Engineer: The target is a DUF3263 domain-containing protein from Trueperella: MTELERTILRIERGWWHLGATRDQAIRGELGMSPSKYYMLLSRMLDSERVWRADPVLVDRLRRLREGRLAERRSGEE

The starting nanobody, numbered sequentially like the target, is: QVKLQESGGGLVQPGGSLRLSCASSVPLSSLTTTGWYRQAPGKQRELVAGIFGPDAEGYADSVKGRFTISRDDAKNTVFLQMNSLTTEDTAVYYCNAQERVRGSLKFYWGQGTQVTVSS

Predicted starting complex, target first:
């Protein structure tokens, strides 16, 4: 797993230790836009390499992602 | 529509073993992830073990070295071999499958099978 991927997982485990908001932690730790970060995170959640490294975290984040998608679809109808 | 049927739960003494089975109504190759969760009274449902794709196994730290997940594609069945059981393993165990549908994952659950570890 790359250093970037490890940092992204570290932010997801405890971003509240890194900044007042997740977006602030993302900018502070990685210097990247939150939009790019969430795109990378979503790809990582479907990666075998990342899943092997932390299956419990990845599975939790998958469920959260799919829950947000389901909530968004309900709100848009 | 994926249907999952668990079996193999029961009452077992500490230090004992059980083997759980989960029969799938679809080929396992059509699923992104298959696995086992458990839920103890008053706790949230948590991942125990999973297989991503055909052979990538993952385990919760609390069960590493004691539990083994496996699958038999010809029988559309996923197994959980549970060894060295303790009372802390007492829970309802749920089979889970995840299916990629376009850009989303659909989650399917069995009805659960009770595992009770007690002397």
């Amino acid at each position: 797993m790359t250093e970037l991927e490890r940092t992204i997982l570290r932010i997801e485990r405890g971003w509240w230790h890194l900044g007042a908001t997740r977006d602030q932690a993302i900018r502070g730790e990685l210097g990247m836009s939150p939009s790019k970060y969430y795109m990378l995170l979503s790809r990582m959640l479907d990666s075998e390499r990342v899943w092997r490294a932390d299956p419990v975290l990845v599975d939790r984040l998958r469920r959260l992602r799919e829950g947000r998608l389901a909530e968004r679809r309900s709100g848009e109808e | 529509q994926v249907k999952l049927q668990e079996s193999g739960g029961g009452l077992v003494q500490p230090g004992g073993s059980l083997r759980l089975s989960c029969a799938s109504s679809v080929p396992l190759s059509s699923l992104t992830t298959t696995g086992w969760y458990r839920q103890a009274p008053g706790k949230q449902r948590e991942l125990v073990a999973g297989i991503f794709g055909p052979d990538a196994e993952g385990y919760a730290d609390s069960v590493k070295g004691r539990f083994t997940i496996s699958r038999d594609d010809a029988k559309n069945t996923v197994f959980l071999q549970m060894n060295s059981l303790t009372t802390e393993d007492t829970a309802v165990y749920y089979c889970n499958a995840q299916e990629r549908v376009r850009g989303s994952l659909k989650f399917y659950w069995g009805q659960g099978t009770q595992v009770t570890v007690s002397s």

How does it sit?

Analyst: All structures and outcomes here are computed, not measured. It lies against a mostly helical, charged surface. Framework Y37 and L47 cover the target's P55, V56, D59 and R63, while CDR2 meets target E48, W51 and R52. CDR1 touches target R62, and CDR3 reaches target D46, D59, R62, R63 and E66.

Engineer: What about G50K and G58N in CDR2?

Analyst: Both glycines graze target W51, and G58 also grazes target P55. The pair is expected to hurt badly, with no reliable pose. Side chains may not fit there.

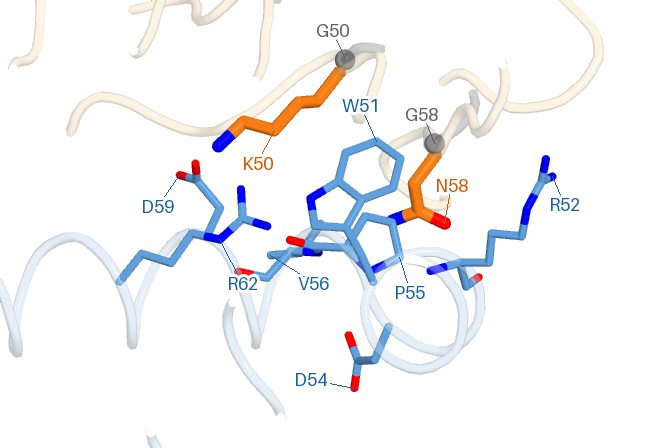
G50K and G58N overlaid on the earlier pose near target W51 and P55, with old side chains gray, new ones orange and target residues blue. The close-ups each come from a single predicted structure, whose polar contacts are dashed; the discussion ignores those that don't recur across predictions.

Engineer: And Y59K, R100Q and F107Y?

Analyst: Binder Y59 brushes target P55. R100 forms a salt bridge with target D46 but sits near the like-charged R65, and F107 rests against target R62, R63 and E66. The modelled interaction gets much weaker, with no dependable placement. Losing the salt bridge may contribute.

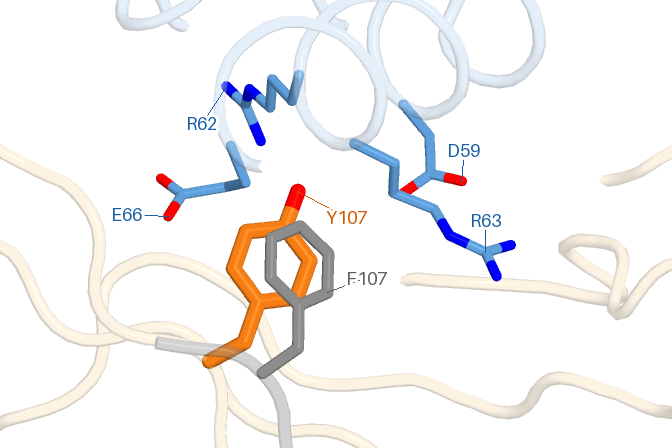
F107Y beside target R62, R63 and E66.

Engineer: What happens with F52Y, G58I and S104R?

Analyst: Binder F52 lies against target S47, E48, W51 and R62. G58 skims target W51 and P55, and S104 skims target E66 and L69. These swaps are expected to hurt greatly. The pose is uncertain; all add bulk, so crowding is plausible.

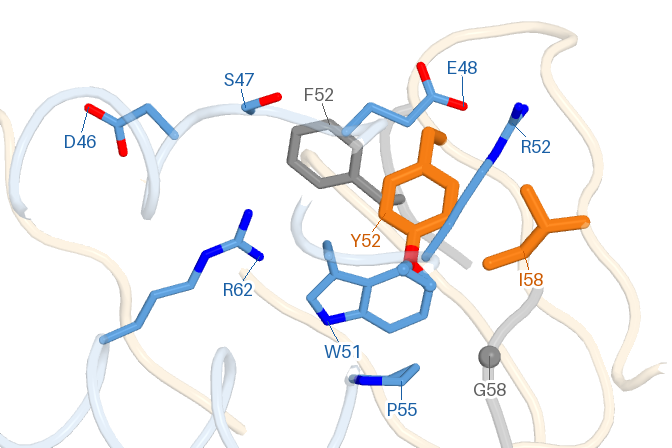
F52Y and G58I near target E48, W51 and P55.

Engineer: How about T33H, A56T and L105Q?

Analyst: In CDR1, T33 hydrogen-bonds to target R62. Binder A56 touches target E48 and R52, while L105 contacts target R62 and E66, bonding to E66 through the backbone. The modelled interaction gets stronger, making this the running best. H33 packs against target W51. T56 adds a hydrogen bond to target E48 and contact with W51. Q105 hydrogen-bonds to target R65 and the R62 backbone, though binder F52 leaves R62. Polar groups probably suit these charged surroundings, but no swap earns individual credit.

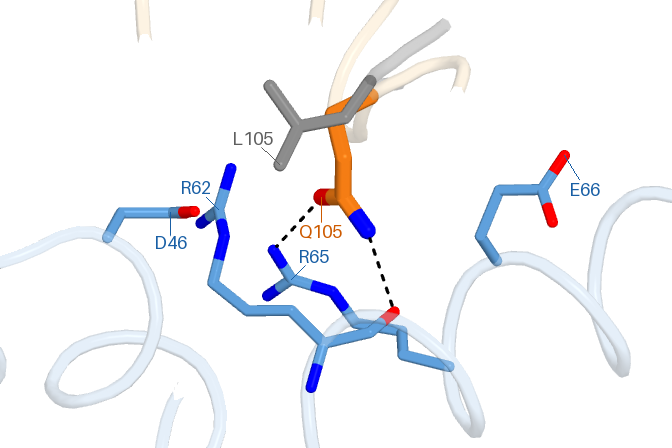
L105Q among target R62, R65 and E66.

Engineer: From there, T56Q, Q105N and F107Q?

Analyst: Binder T56 bonds to target E48, Q105 to target R62 and R65, and F107 covers target R62, R63 and E66. Expect this to hurt substantially: no convincing pose emerges. Altered reach and a lost ring could both matter.

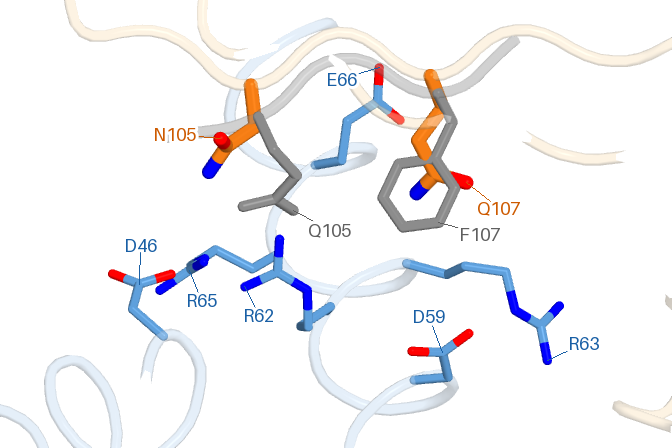
Q105N and F107Q overlaid on the earlier pose by target R62, R63, R65 and E66.

Engineer: What of F52M, R102G and Q105L?

Analyst: Binder F52 now sits against target D46, S47, E48 and W51. R102 has no stable partner, and Q105 bonds to target R62 and R65. The modelled interaction gets far weaker. M52 touches target E48, W51 and R62, and L105 returns to target E66. Binder Q98 and F107 also lose hold of target R62, so a disrupted network around that arginine is a likely cause.

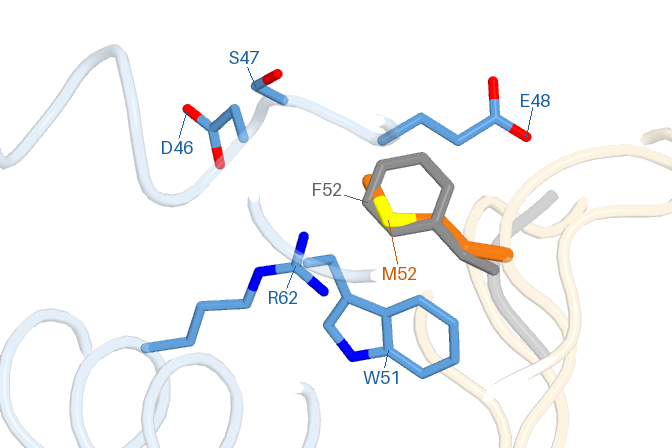
F52M near target E48, W51 and R62.

Engineer: Suppose F52Y comes with G58F?

Analyst: Binder F52 covers target D46 through E48 and W51, while G58 lightly touches target W51 and P55. This is expected to hurt severely, leaving no trustworthy pose. Either the hydroxyl or the added ring might lack room.

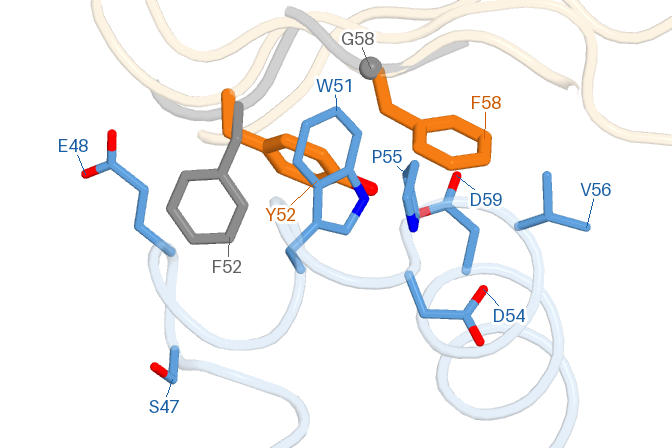
F52Y and G58F overlaid on the earlier pose near target E48, W51 and P55.

Engineer: And I51V, T56L and Y59S?

Analyst: Binder I51 grazes target W51, Y59 grazes target P55, and T56 bonds to target E48. The modelled interaction gets much weaker, without a settled pose. Leucine cannot supply threonine's hydrogen bond, which may be part of it.

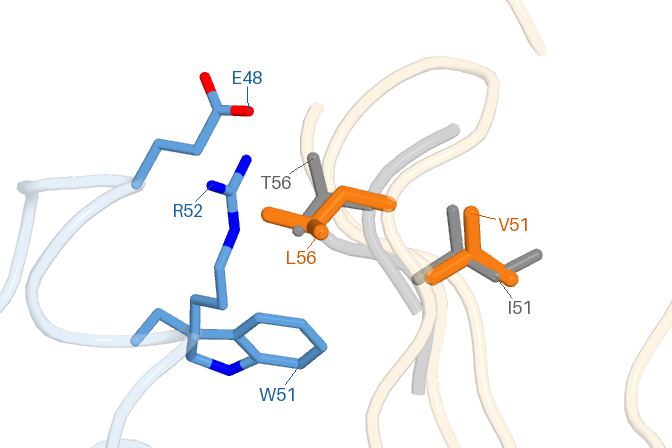
T56L and I51V by target E48, W51 and R52.

Engineer: What do T56V and Q105R do?

Analyst: They replace the binder's hydrogen-bonding partners for target E48, R62 and R65. They are expected to hurt heavily, and placement becomes unreliable. Valine keeps threonine's shape without its hydroxyl, and R105 could repel the target's arginines.

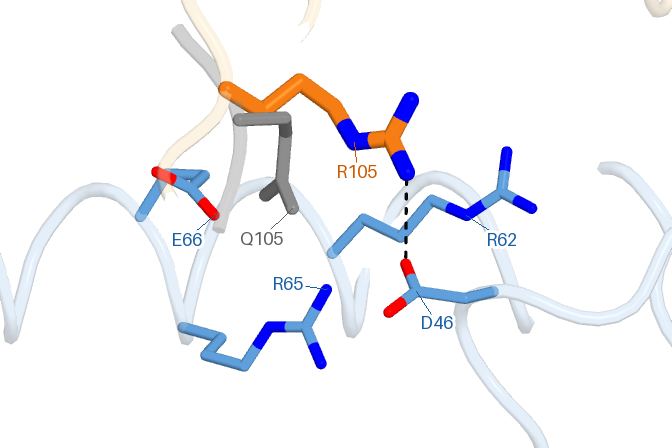
Q105R near target R62 and R65.

Engineer: How do T32N, F52N and R100G fare?

Analyst: Binder T32 brushes target R62, F52 covers the patch around target W51, and R100 pairs with target D46. The modelled interaction gets weaker, and the pose shifts. N32 and G100 find no steady partner. N52 touches target W51 and bonds to E48, while binder T56 loses that bond. Binder R102 takes over the salt bridge to target D46 but nears R65. The replacements apparently compensate only partly.

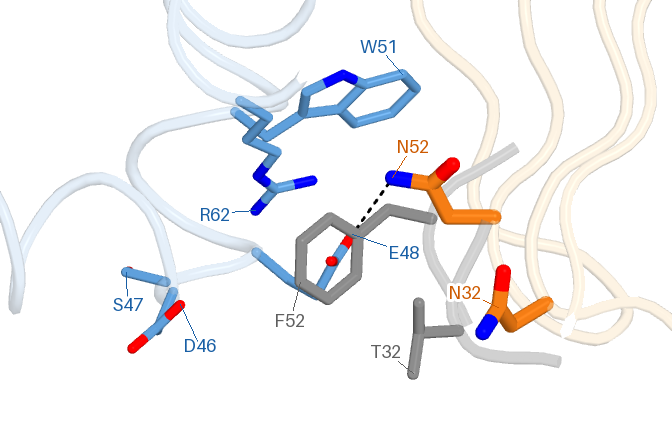
F52N and T32N around target E48, W51 and R62.

Engineer: What about I51L and S104G?

Analyst: Binder I51 only skims target W51, and S104 skims target R65 and L69. The pair is expected to help, and becomes the running best. L51 and G104 keep the same faint contacts, which don't explain the gain.

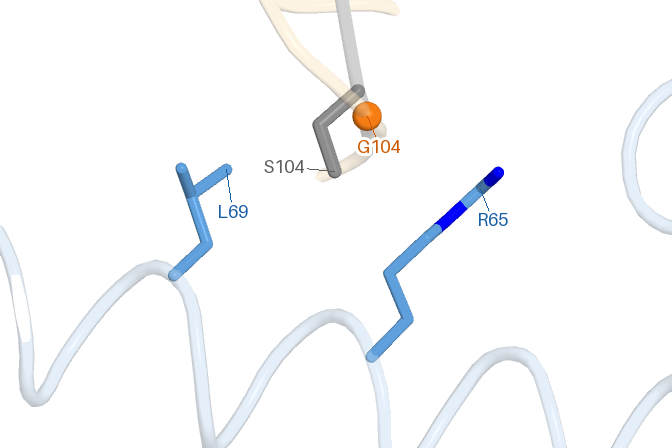
S104G beside target R65 and L69.

Engineer: On that design, G50V and G104D?

Analyst: Binder G50 grazes target W51, and G104 grazes target R65 and L69. The modelled interaction gets far weaker, with no credible pose. Either site may need glycine's compactness or flexibility.

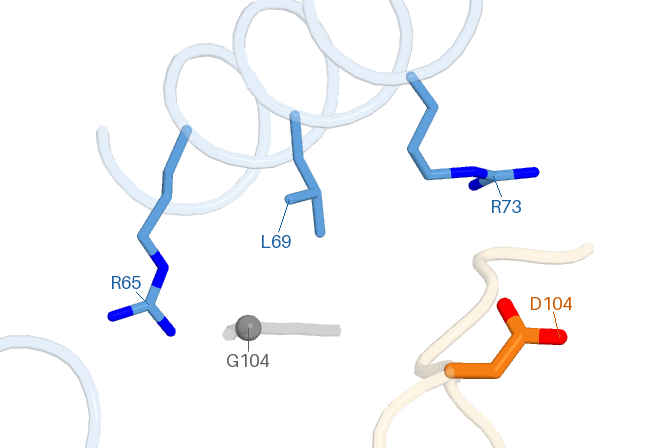
G104D overlaid on the earlier pose near target R65, L69 and R73.

Engineer: And L51V, T56I and K106L?

Analyst: Binder L51 brushes target W51, T56 bonds to target E48, and K106 brushes target E66. These are expected to hurt considerably. V51 and L106 remain peripheral, and binder F107 gains a backbone bond to target E66. I56 retains the packing against target E48, W51 and R52 but loses the hydrogen bond, again suggesting the hydroxyl matters.

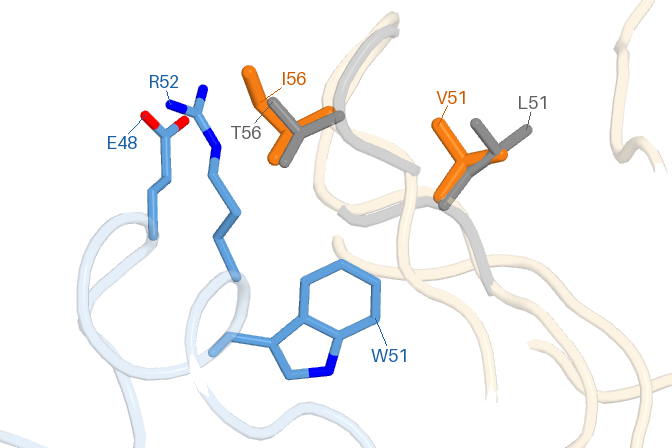
T56I and L51V by target E48, W51 and R52.

Engineer: What if G50V accompanies L51Q?

Analyst: Both binder residues just reach target W51. The modelled interaction gets much weaker, and the pose is unresolved. Valine may crowd the interface, or glutamine may unsettle the nanobody's own packing.

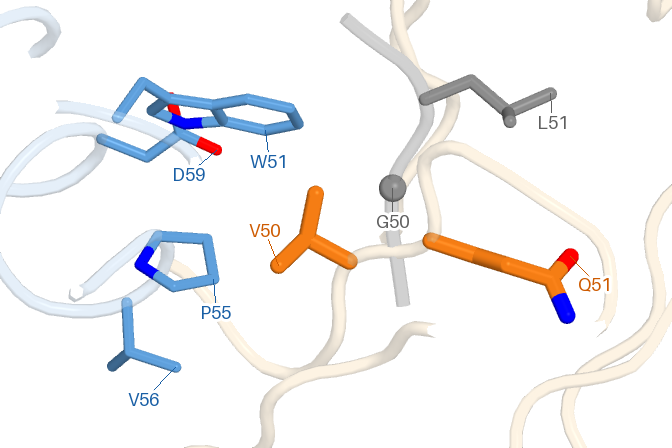
G50V and L51Q near target W51 and P55.

Engineer: How about H33T, F52A and Q98T?

Analyst: Binder H33 and F52 both lean on target W51. In this model H33 also bonds to target R62, while Q98 bonds to target D59 and R62. The set is expected to hurt sharply, with no firm pose. Shorter side chains probably leave these partners out of reach.

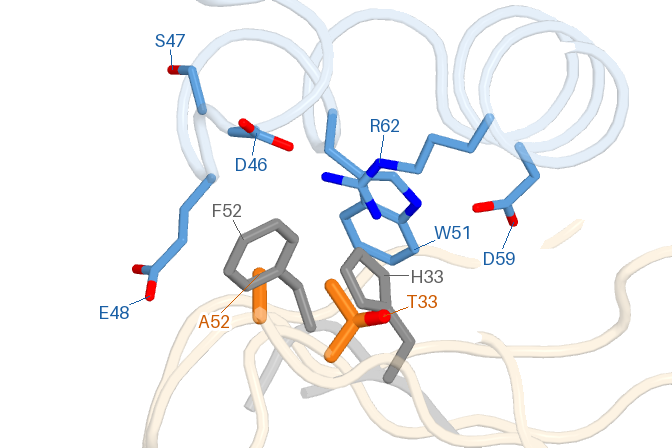
F52A and H33T around target W51 and R62.

Engineer: And F52L, T56A and Q105L?

Analyst: Binder F52 packs around target W51, T56 bonds to target E48, and Q105 to target R62 and R65. The modelled interaction gets far weaker, and no pose is dependable. Removing a ring and those polar groups together plausibly costs too much.

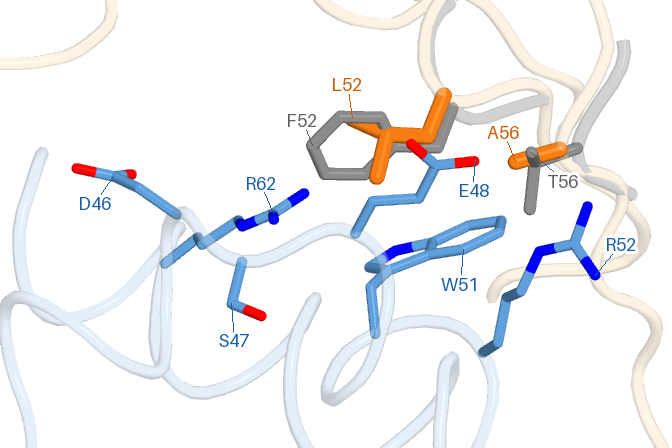
F52L and T56A near target E48, W51 and R52.

Engineer: Which design is best overall?

Analyst: The one carrying T33H, I51L, A56T, S104G and L105Q: QVKLQESGGGLVQPGGSLRLSCASSVPLSSLTHTGWYRQAPGKQRELVAGLFGPDTEGYADSVKGRFTISRDDAKNTVFLQMNSLTTEDTAVYYCNAQERVRGGQKFYWGQGTQVTVSS

Its modelled interaction is much stronger than the start's, with moderate confidence in the interface.

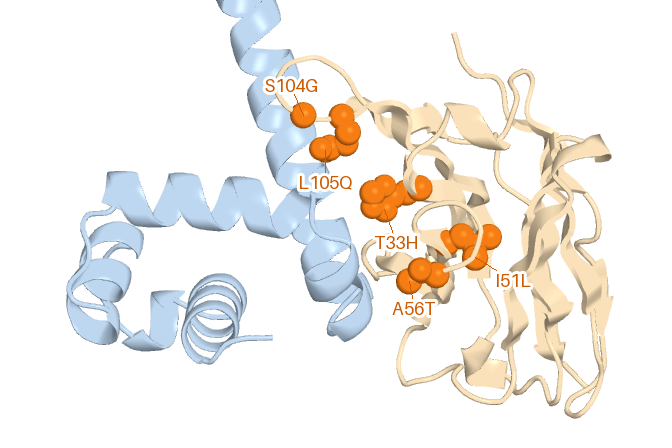
The final complex, with the target pale blue, the binder pale orange and changed side chains as orange spheres.

Engineer: So what does this target want?

Analyst: The predictions favor rings at binder 33 and 52 against target W51, and a small hydroxyl-bearing residue at binder 56 for target E48. They favor neutral hydrogen-bonders at binder 98 and 105 for target D59, R62 and R65, with F107 across target R62, R63 and E66. Framework Y37, R45, L47 and W109 complete the contacts with target P55, V56, D59 and R63. Binder L51 and G104 are favored together, for unclear reasons.

They argue against adding side chains at binder 50 and 58, replacing F52, losing the hydroxyl at 56, or putting leucine or arginine at 105. Swaps always come in groups here, so each single-position preference remains an inference.